# A minibinder against an Actinomycetes Rrf2 family protein

The starting design is a 90-residue helical minibinder directed at an Rrf2 family protein from Actinomycetes. All structures and binding outcomes here are model predictions, not assay measurements.

Target: MLDIRFSSALMAMLILALAEEEGNPTLSSAQLAERMGTNASLVRKLVLPLARAELVVCSKGRTGGTRLARSPEEITLAEVYRCSSGDKPLWNCRSGDEHDCRVAANTQAYFAELTREAERAVLDALGDRTLADGVRELRRLDREGNPSGDDAGLREVASPDRR

Starting design: SNIEFLISLIEELLADYEQMLEIYKKNGKQVKTGEELEEFIQKFKDPELAISVYQDFIENGKDFNGQSYSELEKEIEELKKELEELKAKQ

Binder helix 1 lays Phe5, Leu6, Leu9, Ile10 and Leu13 across the target surface between Lys45 and Cys58. Binder Glu12 and Asp16 form salt bridges with target Arg44, while Glu75 and Glu82, in helix 4, pair with target Lys45 and Arg52.

## Helix 1 and the loop after helix 3

Leu6Ile, Gln55Asn and Glu59Phe come first. Binder Leu6 rests on target Ala51 and Arg52; the other two have no steady partner. The model suggests that these replacements raise affinity, and the variant becomes the working design. Ile6 keeps Ala51, while Asn55 and Phe59 reach target Met1 in a shifted pose. Added nonpolar contact may help, though no replacement is tested alone.

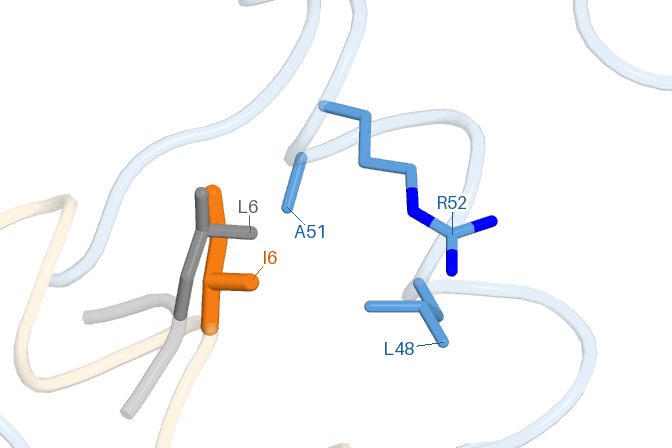
Leu6Ile beside target Leu48, Ala51 and Arg52, with the old side chain gray, the new one orange and target residues blue. Only one of the repeated predictions is pictured each time, with dashes for its possible hydrogen bonds; the description keeps to bonds found in a majority of the models.

Glu12Leu, Val53Pro and Phe59Glu alter a salt bridge to target Arg44, a light touch on Lys45 and the Met1 contact. Binding probably deteriorates sharply. Leu12 meets Arg44 without a charge, the other two lose contact, and proline may distort helix 3.

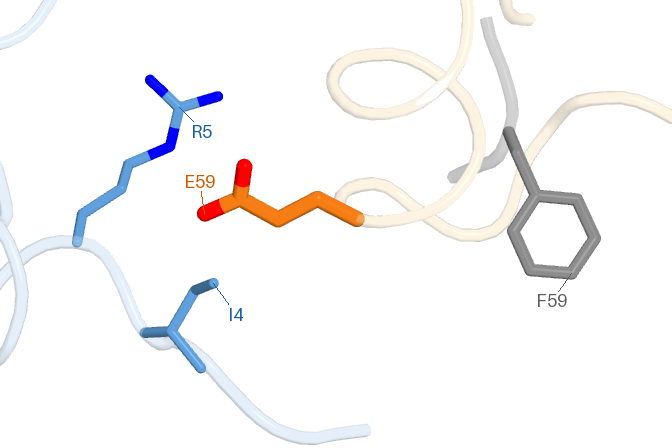
Phe59Glu near target Ile4 and Arg5, with the old binder overlaid on the new pose.

Asn2Tyr, Ser8Glu and Lys62Glu replace residues that graze the target's Ala51 region, brush its Arg62 and lie against its Ser95, respectively. The working design is predicted to be much the better binder. Tyr2 hydrogen-bonds to target backbone and Glu8 pairs with target Lys60, but the pose moves and binder Asp46 loses its bond to target Asn39, perhaps outweighing those gains.

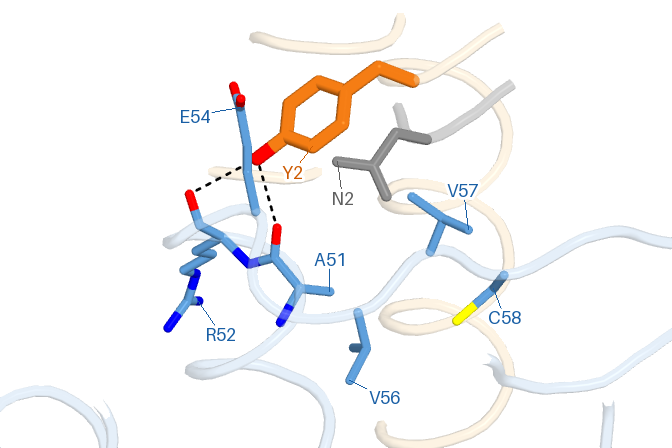
Ser8Glu's companion replacement Asn2Tyr beside target Ala51, Arg52, Glu54 and Val57.

In Ser1Thr, Tyr17Arg and Phe64Glu, the serine is free, the tyrosine lies on target Lys45 and the phenylalanine on Arg94. The variant performs far worse in the model. Thr1 and Glu64 have no steady partner. Arg17 bonds to target Ser41 but brings positive charge near Lys45, a plausible penalty.

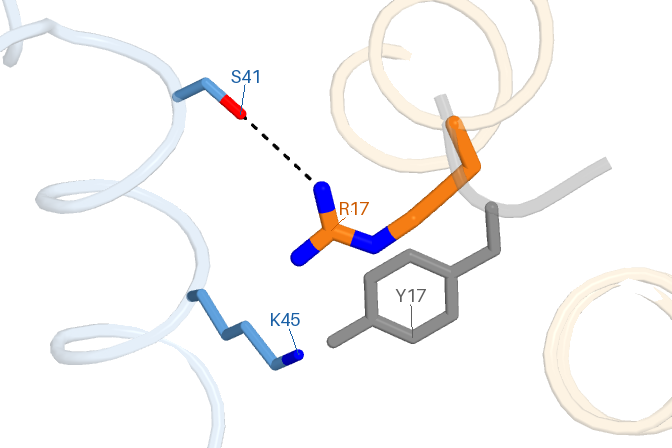
Tyr17Arg beside target Ser41 and Lys45.

## Helix 3 and its flanking loops

Asp46Asn, Ser52Tyr and Phe57Asp change residues that hydrogen-bond to target Asn39, hydrogen-bond to Lys45 and lean on Lys88. In this model, the binder appears much weaker. Tyr52 meets target Leu42 instead, and the other two disengage, suggesting that the original contacts matter collectively.

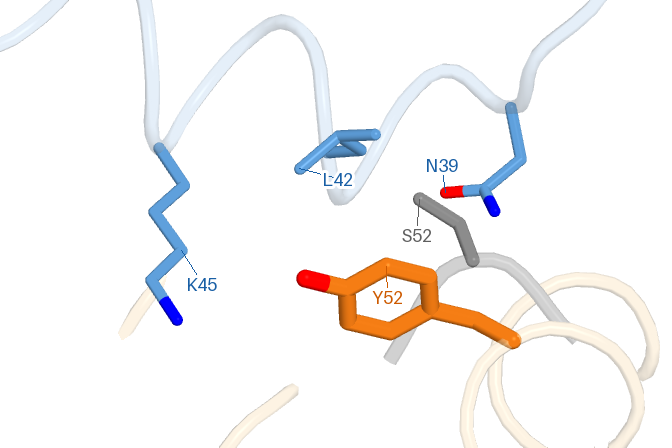
Ser52Tyr near target Asn39, Leu42 and Lys45, with the old binder overlaid on the new pose.

Phe59Leu, Lys62Ile and Asp63Glu involve the contacts with target Met1 and Ser95, plus an unengaged aspartate. Predicted affinity falls steeply. Leu59 finds target Ile4, Arg5, Leu42 and Lys45, but binder Asp46 and Glu48 lose their bonds to the target's Thr38–Asn39 loop. The new packing seems a poor trade.

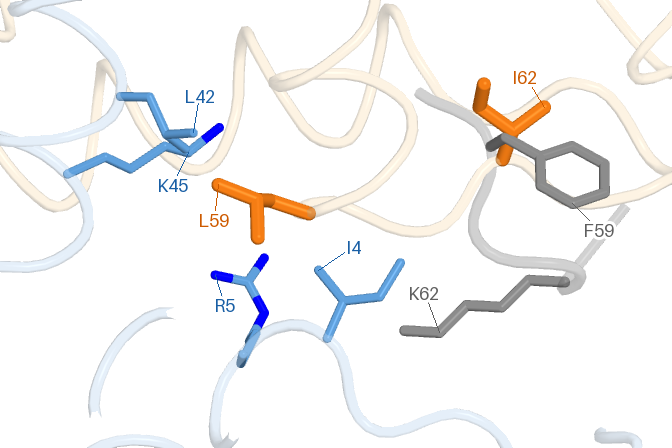
Phe59Leu and Lys62Ile with target Ile4, Arg5, Leu42 and Lys45, the old binder overlaid on the new pose.

Among Ser8Trp, Leu49Gln and Gly61Arg, the leucine sits against target Ser41, Leu42 and Lys45, while the others only skim Arg62 and Ser95. Binding probably becomes far weaker. Trp8 reaches target Arg44, binder Glu12 loses its salt bridge there, and Gln49 disengages, perhaps too polar for the leucine's niche.

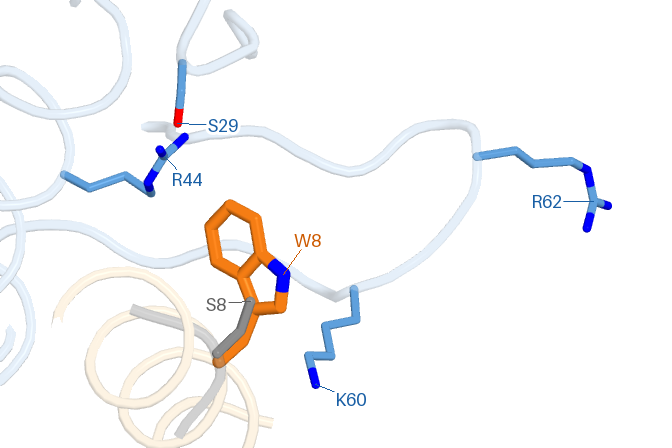
Ser8Trp among target Ser29, Arg44, Lys60 and Arg62.

## Around the target's Lys45 helix

Asn2His, Leu13Asn and Phe64Glu change the light contact near target Ala51, a leucine against Arg44, Lys45 and Leu48, and the ring on Arg94. The variant is the better predicted binder and becomes the working design. His2 bonds to the backbone of target Ala51 and packs against Ala51 and Val57, while Asn13 bonds to the backbone of Lys45. Glu64 only grazes target Asp97. The two hydrogen bonds may fix helix 1 in place, though their contributions cannot be separated.

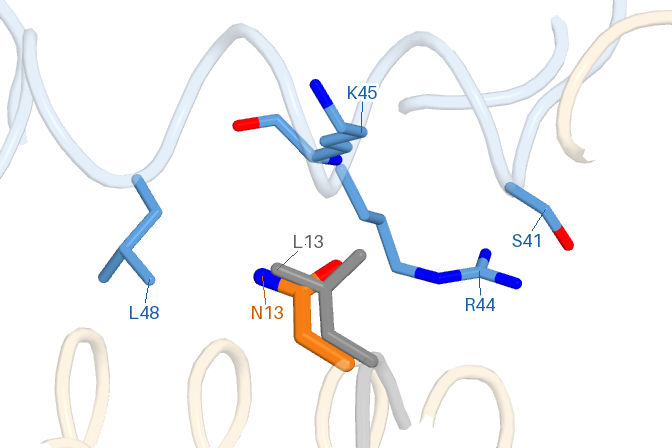
Leu13Asn beside target Ser41, Arg44, Lys45 and Leu48.

In Ser8Asn, Glu48Gln and Leu79Glu, the serine is now free, the glutamate bonds to target Thr38 and rests on Leu42, and the leucine brushes Leu48 and Arg52. Computed binding is far poorer. Gln48 loses contact, and the bonds from binder Asn13 and Asp46 disappear. The carboxylate at position 48 may help hold the pose.

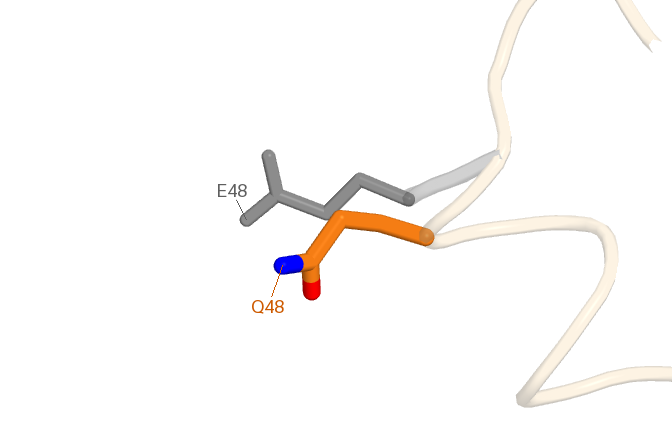
Glu48Gln, with the old binder overlaid on the new pose and no target residue near enough to draw.

Phe5Gly, Leu9Val and Glu82Tyr affect packing on target Ala51, Val57 and Cys58, packing on Arg44, Val47 and Leu48, and the Arg52 salt bridge. The binder appears weaker in this model. Gly5 makes only glancing contact, Val9 misses Val47, and Tyr82 meets Arg52 without a charge. Smaller side chains probably underfill the nonpolar patch.

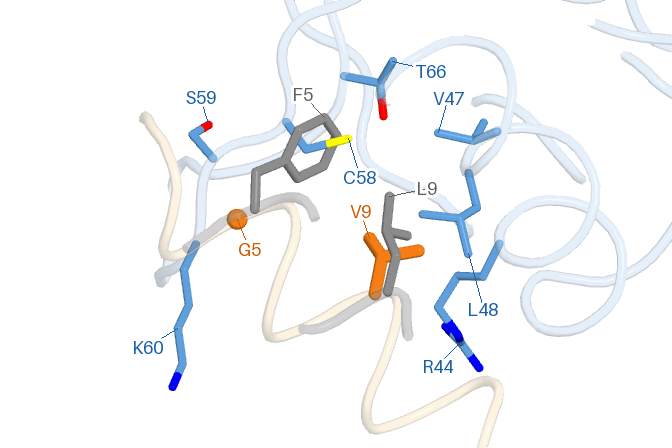
Phe5Gly and Leu9Val facing target Arg44, Val47, Leu48 and Cys58.

Phe5Trp, Ile6Phe and Phe57Trp enlarge two residues over target Ala51 and one on Lys88. The model suggests much lower affinity. It finds no reliable pose, so crowding is only a guess.

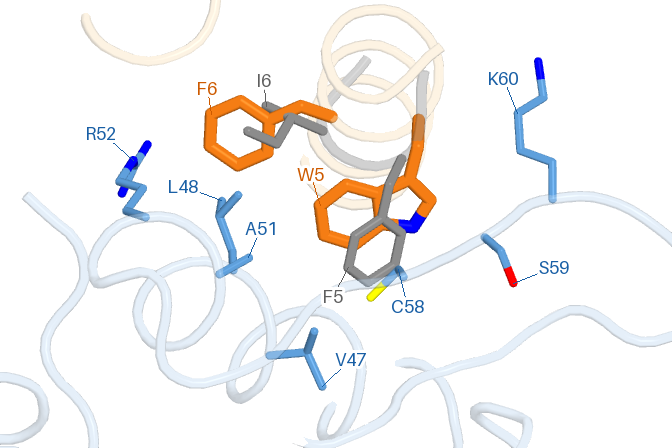
Phe5Trp and Ile6Phe near target Leu48, Ala51, Arg52 and Cys58.

For Asp16His, Tyr17Phe and Asp56Phe, Asp16 grazes target Ser41 and Tyr17 lies on Lys45. Asp56 forms a salt bridge with Lys45, touches Arg5 and bonds through its backbone to Lys88. Binding probably deteriorates greatly. His16 packs against Ser41 and Phe17 retains Lys45, but Phe56 disengages, making the lost charge pair a likely contributor.

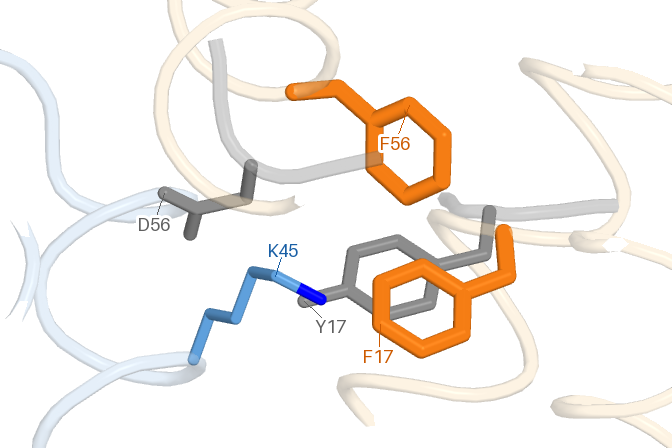
Asp56Phe and Tyr17Phe around target Lys45, with the old binder overlaid on the new pose.

Glu4Phe, Leu9Ala and Asp56Tyr change a free glutamate, the leucine on target Val47 and Leu48, and the same aspartate. The working design is the better predicted binder by far. No dependable pose emerges, although lost bulk and lost charge could both matter.

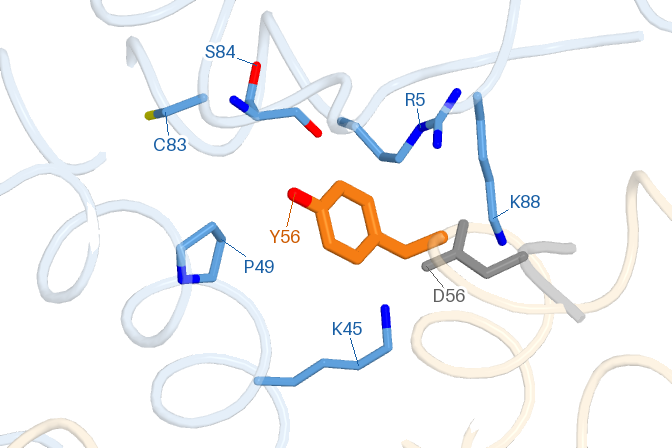
Asp56Tyr near target Arg5, Lys45 and Lys88, with the variant overlaid on the earlier pose.

Glu4Lys, Leu9Met and Leu49Val alter that free glutamate and the leucines on target Leu48 and Leu42. The variant performs far worse in the model. Met9 keeps the leucine's partners, but Val49 scarcely reaches the target and binder Phe5 slips off target Ala51 and Val57. Looser packing may be responsible.

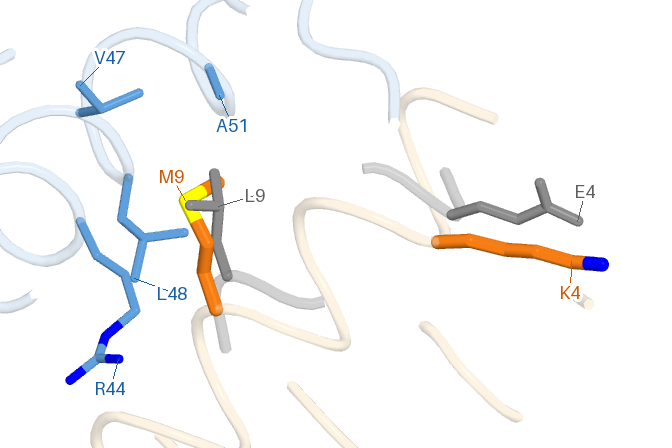
Leu9Met and Glu4Lys, with target Arg44, Val47, Leu48 and Ala51.

## Polar partners of Thr38, Arg44 and Lys45

Glu12Asp, Glu48Ala and Ser52Arg change the partners of target Arg44, Thr38 and Lys45, respectively. The binder appears to bind less well in this model. Asp12 loses the salt bridge, perhaps for lack of reach, Ala48 disengages, and Arg52 of the binder meets target Leu42. Binder Asp56 also loses its charge pair with Lys45.

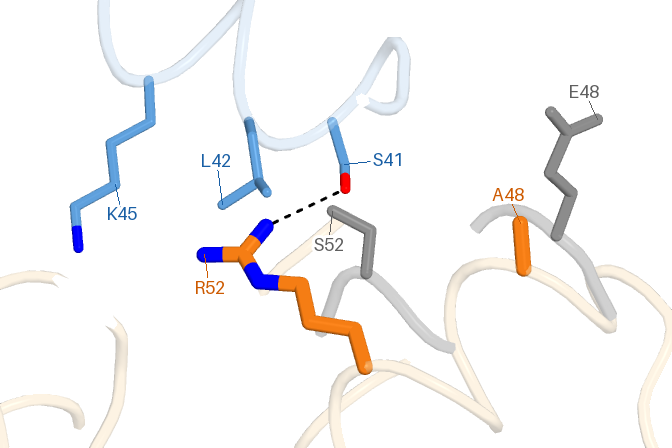
Ser52Arg and Glu48Ala with target Ser41, Leu42 and Lys45, the old binder overlaid on the new pose.

Asn13Gln, Asp56Asn and Leu79Phe involve the backbone bond and salt bridge to target Lys45, and a light touch on Leu48 and Arg52. Predicted affinity drops sharply. Gln13 bonds to target Ser41 and Arg44 instead, Phe79 settles on Leu48, and Asn56 disengages. Even this close, neutral analogue seems unable to stand in for aspartate.

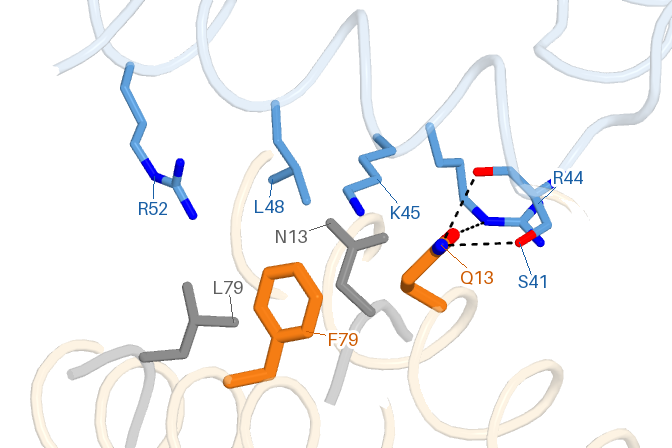
Asn13Gln and Leu79Phe along target Ser41, Arg44, Lys45, Leu48 and Arg52.

Asp16His, Glu48Asp and Glu82Ile alter a faint contact with target Ser41, the Thr38 bond and the Arg52 salt bridge. Binding probably worsens greatly. The model cannot place this variant with confidence, so no contacts explain the result.

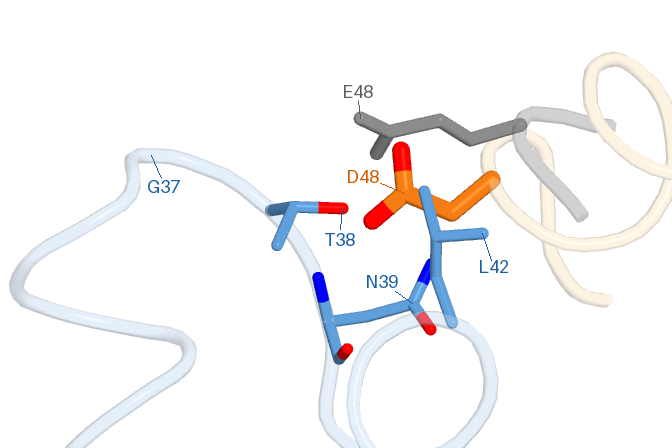
Glu48Asp near target Thr38, Asn39 and Leu42, with the variant overlaid on the earlier pose.

## The interface as a whole

The best design carries Asn2His, Leu6Ile, Leu13Asn, Gln55Asn, Glu59Phe and Phe64Glu. It is predicted to bind far better than the start, with a confidently modelled interface.

Final design: SHIEFIISLIEENLADYEQMLEIYKKNGKQVKTGEELEEFIQKFKDPELAISVYNDFIFNGKDENGQSYSELEKEIEELKKELEELKAKQ

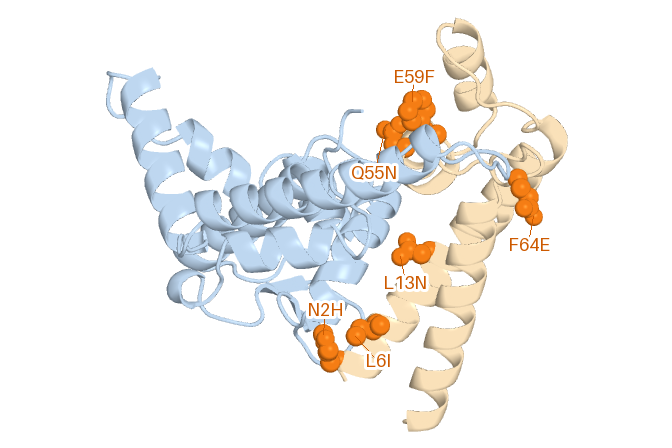
The final complex, with the target pale blue, the binder pale orange and the changed side chains as orange spheres.

Because replacements come in groups, preferences at single positions are inferences. On helix 1, the predictions favor nonpolar Phe5, Ile6, Leu9 and Ile10 over the target's Val47, Leu48, Ala51 and neighboring strand, flanked by backbone-binding His2 and Asn13.

Around target Lys45, they favor binder Tyr17, Leu49 and Val53 for packing, a small hydrogen-bonding Ser52 and a charged Asp56, with Phe57 nearby on target Lys88. Binder Asp46 and Glu48 hold the target's Thr38–Asn39 loop, and Glu12 and Glu82 pair with its Arg44 and Arg52.

The predictions argue against shortening or neutralizing these acids, resizing the nonpolar anchors, placing positive charge near target Lys45, or gaining new contacts at the cost of the bonds to Thr38 and Asn39.